User: What surface of thiamine-phosphate synthase from Thermus thermophilus does this 81-residue minibinder cover?

Target: MLGRLYLVVTPRPGWSLEATLDRTERALAGGVEVVQLRAKDWEARPTLALGERMLALARRYGVPFFLNDRPDLAALLGADGVHLGQNDLTPEEARRFFAGMVGRSTHAPEQALRALEEGVDYLSVGPVWETPTKPGRPAAGLAYVRWAAENLGEKPWYAIGGIDLGNLDQVLEAGARRIVVVRAILDAPDPERAARALRERLYGVA

Starting binder: MKTLKPIEDPEILRNEDGEILSVVMHVEHDDEVDTSLVFVLYKGNKVRLYFELVTYKDGTTELYEAESFNEETLEATIEER

A model of the two together, with the target as the first chain:
């Protein structure tokens, strides 16, 4: 079962592999329940090297590990899943060679409905607000979160995009119960405490 | 050395600029194997890494690094197991 607090790890310029793993481990100790590696534009070998270490780390904490965009590398790693954006291979194409879980980014109701037809394990709904992580992508807003809460039924879905402690209540009020965060944990002074605070808020609602 | 031939059309992964990131192919395999996949990883339009991922009928897997890949025939050559 996929938990409520999903961390995407985007290696920062200047971070060593060890620094990235250390921040990830602090987040896991704080209660992160799903981890994804998003190493945009990295070459395959560095991605595999960090992915191997991050997968082992996630498994020590009993949480599933996802790789972004690259079902080929996810298969080579033995990752628990792959997360696919709208311009990546489709779930059907990826499933020809990758047997793990498949997540899908969606930015509008028609994409969400197609993801349901594709039989994905989860979908993301966003971005709720614009973020530096994906610059230039217009916000889908809280209206899309409300739509998802009313229309996606039992399918796991995650609100994503600019979410932090300061705006989480708005996202919960819109009906989200699962969130994806990046900066709110990765760039926090204390990732463990940040993760714990977010998790407490997520599990404090019915 | 053994040559692995594709048994269906490959999947091709590309970056946002259209450059090939990898080619993934189902290849010929023995009856005791459930699937055999060759992954051809590219950098700068050149092949850099070659792997075969073998999944056995009991669900166990083995990963082999391929020795060469012929882009015209889509055939990979690996050391024999």
């Amino acid at each position: 079962m996929l938990g409520r607090l999903y961390l995407v790890v985007t290696p920062r310029p200047g971070w060593s592999l060890e620094a990235t793993l250390d921040r990830t481990e602090r987040a896991l100790a704080g209660g992160v329940e799903v981890v994804q590696l998003r190493a945009k534009d990295w070459e395959a070998r560095p991605t595999l090297a960090l992915g191997e270490r991050m997968l082992a780390l996630a498994r020590r904490y009993g949480v599933p590990f996802f790789l972004n965009d690259r079902p080929d590398l996810a298969a080579l790693l033995g990752a628990d899943g792959v997360h696919l954006g709208q311009n990546d291979l489709t779930p059907e194409e990826a499933r020809r060679f990758f047997a793990g879980m498949v997540g899908r980014s969606t930015h509008a109701p028609e994409q969400a409905l197609r993801a349901l037809e594709e039989g994905v394990d989860y979908l993301s709904v966003g971005p709720v607000w614009e973020t530096p992580t994906k610059p230039g992508r217009p916000a889908a807003g809280l209206a899309y979160v409300r739509w998802a809460a009313e229309n996606l039924g039992e399918k796991p879905w995650y609100a994503i995009g600019g979410i932090d402690l300061g705006n989480l209540d708005q996202v919960l009020e819109a009906g989200a119960r699962r969130i994806v965060v990046v900066r709110a944990i990765l760039d926090a002074p204390d990732p463990e405490r940040a993760a714990r605070a977010l998790r407490e808020r997520l599990y404090g609602v019915a | 050395m053994k040559t692995l031939k594709p048994i269906e059309d490959p999947e091709i992964l590309r970056n946002e600029d259209g450059e090939i990131l990898s080619v993934v192919m189902h290849v010929e395999h023995d009856d005791e194997v459930d699937t055999s996949l060759v992954f051809v990883l590219y950098k700068g339009n050149k092949v850099r890494l070659y792997f075969e991922l073998v999944t056995y009928k009991d669900g166990t897997t083995e990963l082999y690094e391929a020795e060469s890949f012929n882009e015209e025939t889509l055939e990979a050559t690996i050391e024999e197991r």

Reply: It covers a largely helical surface where the target's nonpolar L73, L76, L89 and F97 lie among the charged E43, R45, R70, D72 and R96. The binder lays its strands across this patch, and a loop reaches target R96. Every structure and change in binding discussed here is a computational prediction, not an observation. Each trial makes one or more swaps in the baseline, the best binder so far.

User: What does E to D at position 8 do?

Reply: It is predicted to weaken binding greatly, so the baseline stays. Binder E8 sits in a loop and forms a salt bridge with target R96. Aspartate keeps the charge but is one carbon shorter, so reach may matter. The variant cannot be placed reliably on the target, which leaves that explanation uncertain.

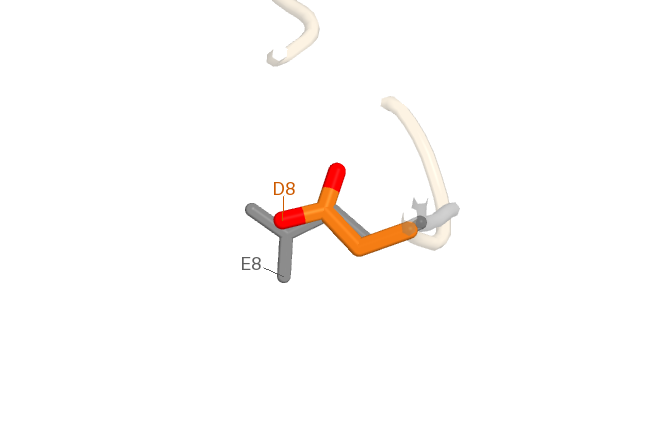
E to D at position 8, with the old binder laid onto the new pose, the old side chain gray and the new one orange; target residues, blue in close-ups, are too distant to draw here. Throughout, dashed lines are the polar contacts of just the one model drawn; some don't hold up in repeat predictions, and the text doesn't count them.

User: And K to E at position 43?

Reply: Predicted binding is essentially unchanged, and the swap is not kept. On strand 4, binder K43 forms a salt bridge with target E43, whereas glutamate rests against it with a like charge. Elsewhere, binder E16 gains a salt bridge with target K40, which may offset the cost.

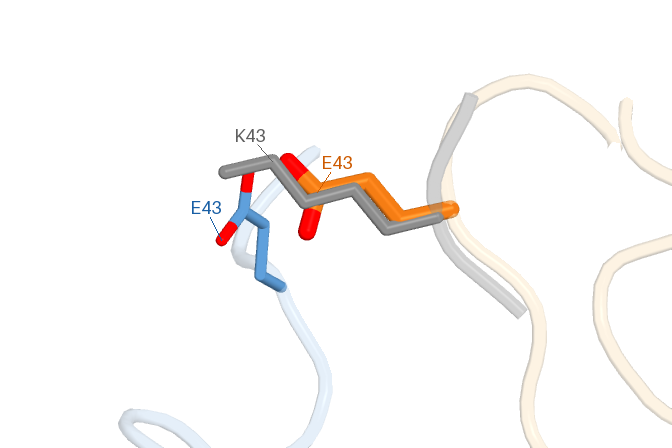
K to E at binder position 43, with target E43.

User: How about R to D at position 48?

Reply: This is a predicted gain and becomes the baseline. Binder R48, on strand 5, has no lasting contact with the target, while aspartate forms a salt bridge with target R45. Offering that arginine an opposite charge probably explains the gain, even though binder K43 loses its bridge to target E43.

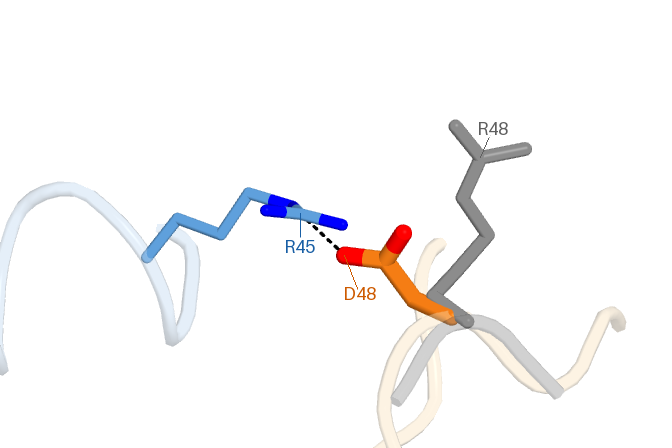
R to D at position 48, with target R45.

User: What about L to K at position 13, F to Y at position 39 and K to I at position 43?

Reply: The modelled interface deteriorates sharply, and none is kept. In the baseline, binder L13 on strand 2 touches target P71, D72 and L89; binder F39 on strand 4 meets target D72, A75 and L76; and binder K43 touches target E43. The variant has no dependable placement, so its contacts cannot show which swap is responsible.

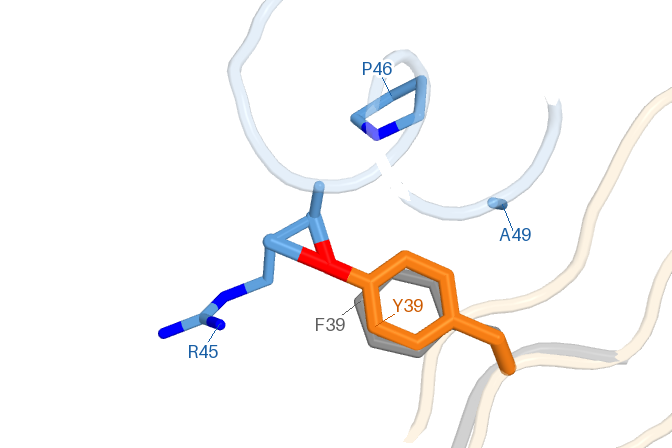
F to Y at position 39, with the old binder laid onto the new pose and target R45, P46 and A49 drawn.

User: What follows from L to R at position 13 with V to I at position 24?

Reply: The predicted effect is negative, so the baseline holds. Binder R13 still touches target L89 and hydrogen-bonds to the backbone of target D69, but it gives up leucine's contacts with target P71 and D72 and brings positive charge near target R70. Binder position 24, on strand 3, touches target F97 either way, making the arginine the likelier cause.

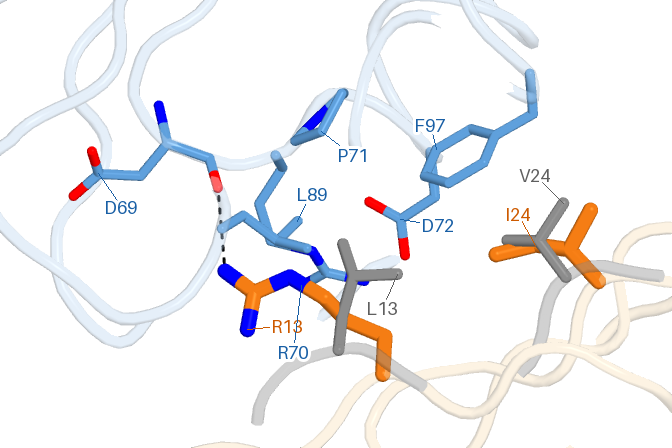
L to R at position 13 and V to I at position 24, with target D69, R70, P71, D72, L89 and F97.

User: And L to V at position 13 with D to Q at position 48?

Reply: This variant is less likely to bind, by the model, and is set aside. The smaller valine reaches target D72 and L89 but not P71. Neutral glutamine loses the bridge to target R45 and only grazes target E43 and A44. Binder L41 also loses contact with target A44 and L76, although binder K43 regains its salt bridge. Either swap could contribute.

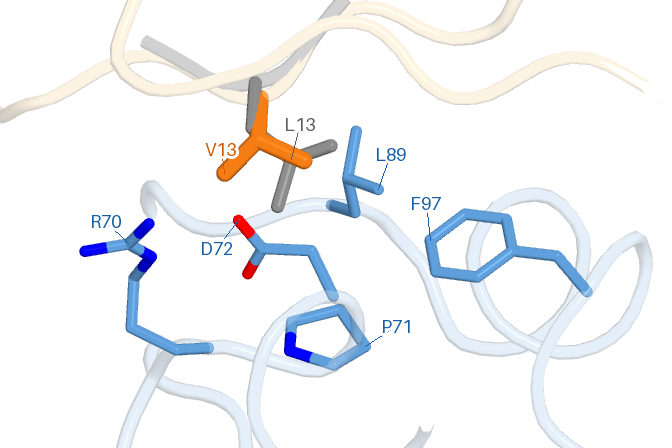
L to V at position 13, with target R70, P71, D72, L89 and F97.

User: What happens with E to H at position 16 and L to I at position 53?

Reply: There is a large predicted loss, and the baseline stays. Binder E16, in a loop, has no stable partner in the baseline, and binder L53 on strand 5 just brushes target A75. The variant's position on the target is uncertain, and such sparse contacts do not explain the result.

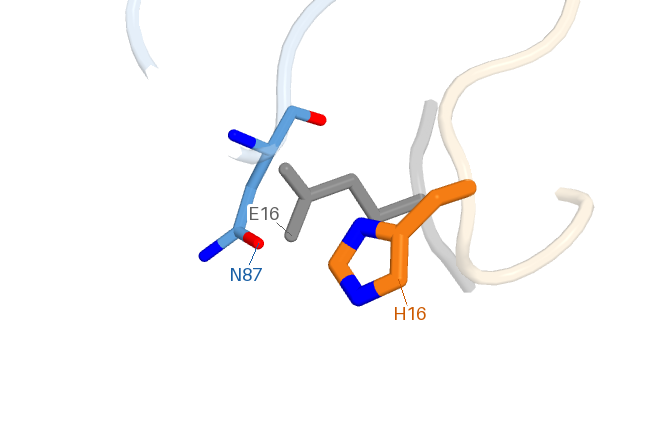
E to H at position 16, with the old binder laid onto the new pose and target N87 drawn.

User: How do E to W at position 11 and L to N at position 41 fare?

Reply: Together they are predicted to weaken binding severely, so neither carries forward. On strand 2, tryptophan lies against target R96 and F97 but lacks glutamate's salt bridge to that arginine. On strand 4, binder L41 touches target A44, L73 and L76; asparagine keeps only the alanine contact and adds a hydrogen bond to target R70. Abandoning the target's leucines is plausibly costly, though this trial does not separate the swaps.

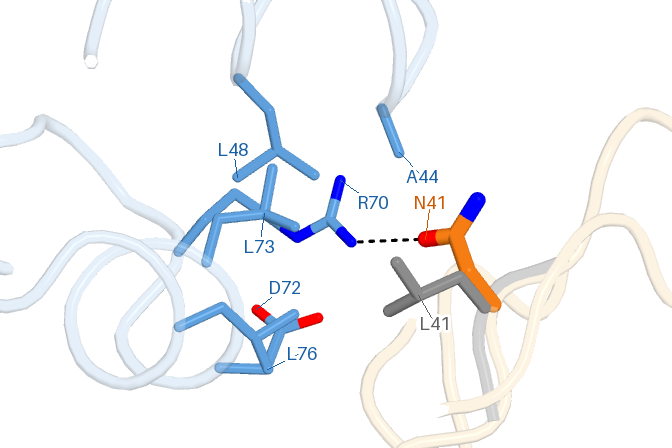
L to N at position 41, with target A44, L48, R70, D72, L73 and L76.

User: What about D to W at position 48?

Reply: The predicted effect is strongly negative, and aspartate stays. A bulky, neutral ring cannot replace the salt bridge to target R45. Lost charge, added bulk or both may be to blame, but the model finds no convincing arrangement of the complex to settle it.

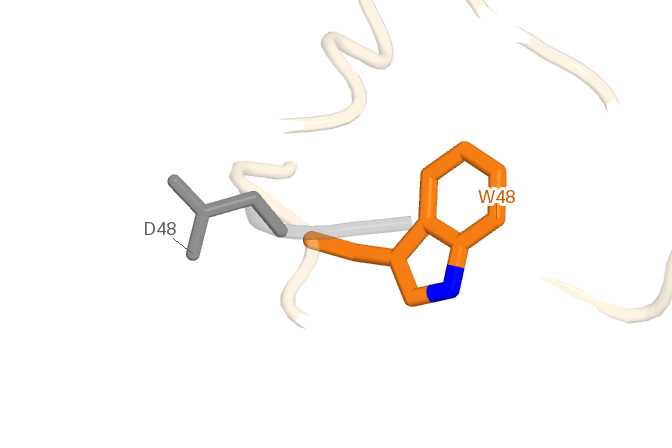
D to W at position 48, with the old binder laid onto the new pose and no target residue near enough to draw.

User: And E to T at position 11 with D to E at position 48?

Reply: The modelled interface improves slightly, and both enter the baseline. Binder E11 forms a salt bridge with target R96 but sits near the like-charged target E93. Threonine hydrogen-bonds to target R96, keeps contact with target F97 and adds target L89. Binder E48 preserves the bridge to target R45. Relief of repulsion may help, but neither swap is tested alone.

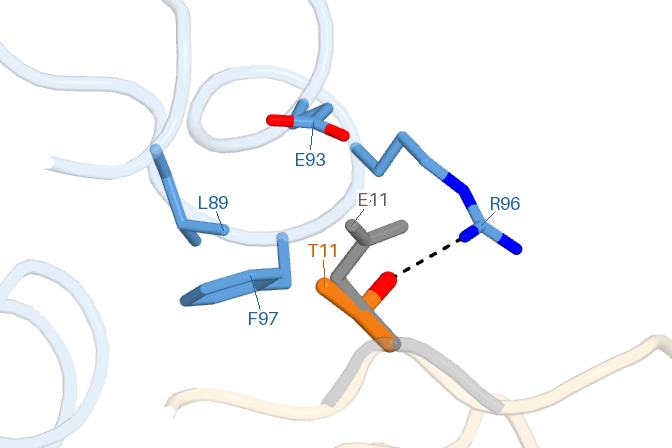
E to T at position 11, with target L89, E93, R96 and F97.

User: What do T to I at position 11 and F to I at position 39 do?

Reply: They are predicted to strengthen binding, giving a new baseline. Binder I11 trades the hydrogen bond for packing against target R96, while still touching target L89 and F97. Binder I39 touches only target L76, where phenylalanine also reaches target D72, A75 and F97. Branched nonpolar side chains may fit these surfaces well, though the credit cannot be divided.

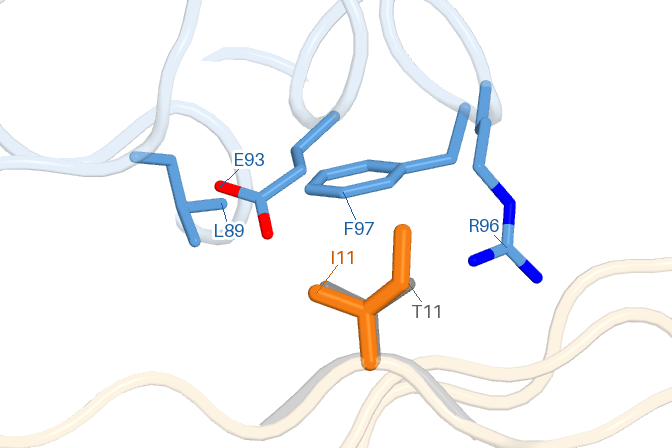
T to I at position 11, with target L89, E93, R96 and F97.

User: What about V to I at position 24 alone?

Reply: The predicted effect is about neutral, so valine stays. Isoleucine keeps the contact with target F97 and adds target D72, but other contacts shift: binder L13 moves from target D72 to target R70, binder I11 leaves target L89, and binder H26 leaves target F97. The extra carbon seems merely to redistribute packing.

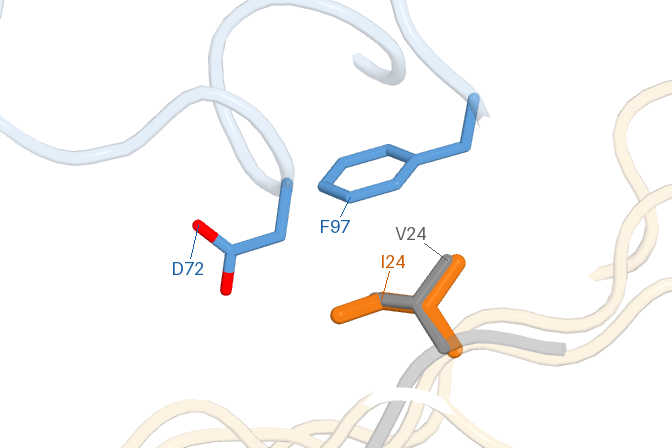
V to I at position 24, with target D72 and F97.

User: And I to T at position 11, S to A at position 22 and V to I at position 24?

Reply: That design is far less likely to bind, by the model, and is dropped. Binder S22, on strand 3, hydrogen-bonds to target D72; alanine touches it but has no hydroxyl to offer. Threonine restores the hydrogen bond to target R96, and binder I24 again meets target D72 and F97. Since those two residues are tolerated in earlier trials, the missing serine hydroxyl is the main suspect, although it is not isolated.

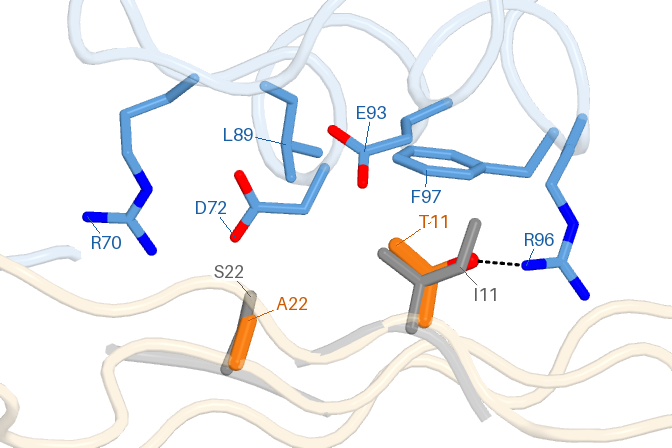
I to T at position 11 and S to A at position 22, with target R70, D72, L89, E93, R96 and F97.

User: How about I to T at position 11, D to Y at position 34 and K to D at position 43?

Reply: The result is a predicted loss, leaving the baseline as it is. Threonine again hydrogen-bonds to target R96, and binder position 34, on strand 4, has no consistent contact before or after. Binder D43 loses lysine's packing against target E43 and puts a like charge nearby, while binder L41 loses target A44. These changes may contribute, but no single cause is established.

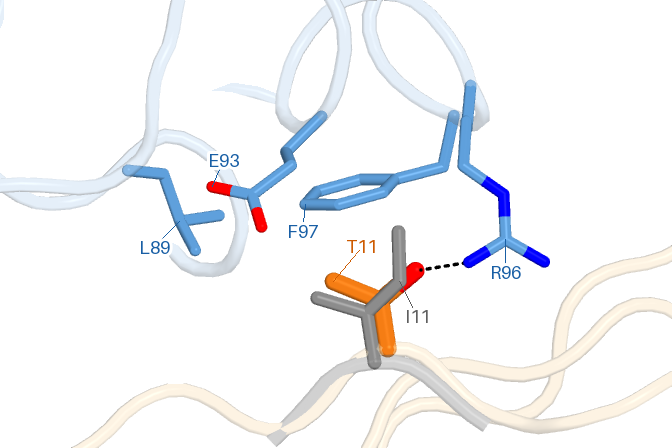
I to T at position 11, with target L89, E93, R96 and F97.

User: What about I to T at position 11, K to E at position 43 and E to D at position 48?

Reply: This gives a slight predicted gain, and all three join the baseline. Threonine exchanges packing on target R96 for a hydrogen bond, and binder D48 maintains the bridge to target R45. Binder E43, like the lysine before it, rests against target E43, despite now sharing its charge. The contacts offer no clear reason for the gain.

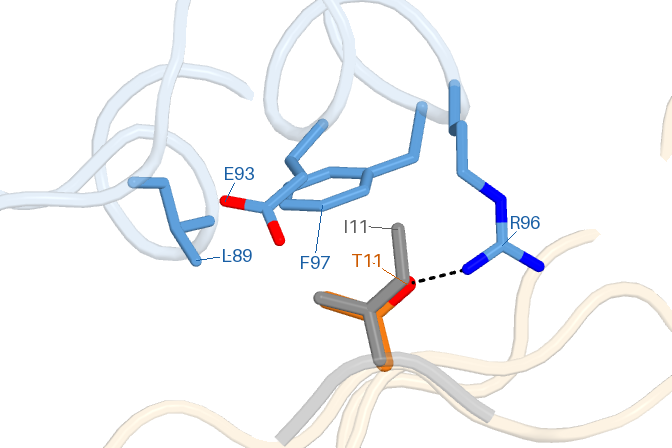
I to T at position 11, shown among target L89, E93, R96 and F97.

User: And L to R at position 21, D to R at position 34 and I to L at position 39?

Reply: The modelled interface deteriorates, so none is kept. Binder L21, on strand 3, lies against target R70. Arginine keeps that contact and hydrogen-bonds to the backbone of target W42, but puts two positive charges together. Binder R34 finds no steady partner, and binder L39 adds target D72 to the contact with target L76. Binder E8 also loses its bridge to target R96. That loss or the repulsion could outweigh the new contacts.

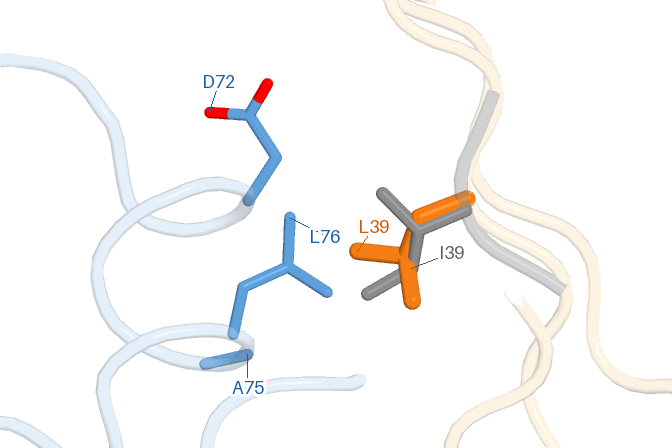
I to L at position 39, with target D72, A75 and L76.

User: Which design is best overall?

Reply: The current baseline, which has a confidently modelled interface and a large predicted gain over the start. It carries E to T at position 11, F to I at position 39, K to E at position 43 and R to D at position 48.

Final binder: MKTLKPIEDPTILRNEDGEILSVVMHVEHDDEVDTSLVIVLYEGNKVDLYFELVTYKDGTTELYEAESFNEETLEATIEER

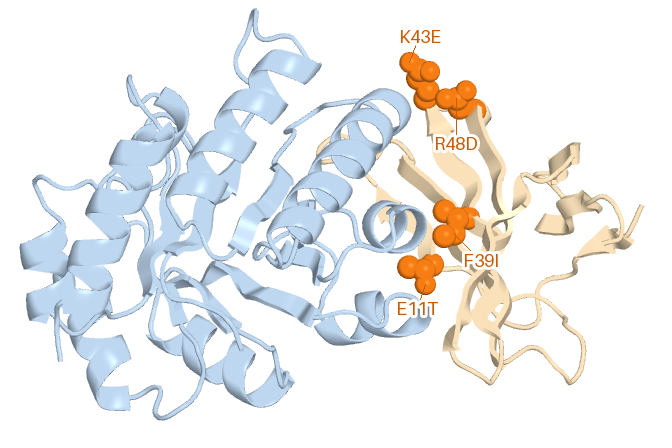
The whole final complex, with the target pale blue, the binder pale orange and side chains that differ from the start as orange spheres.

User: What does this target want from a binder?

Reply: The predictions favor a nonpolar core with well-placed polar partners. Binder L13 covers target P71 and L89, binder V24 and L37 meet target F97, and binder I39, L41 and F51 gather on target L76. Around them, the model favors an acid at binder position 48 for target R45, glutamate at binder position 8 for target R96, and probably serine at binder position 22 for target D72. Threonine or isoleucine suits binder position 11, and position 43 accepts lysine or glutamate.

Single swaps argue against shortening binder E8 or placing arginine or tryptophan at position 48. Combined swaps suggest, less firmly, avoiding a positive or smaller side chain at binder position 13, a polar one at 41, alanine at 22, and positive charge beside target R70.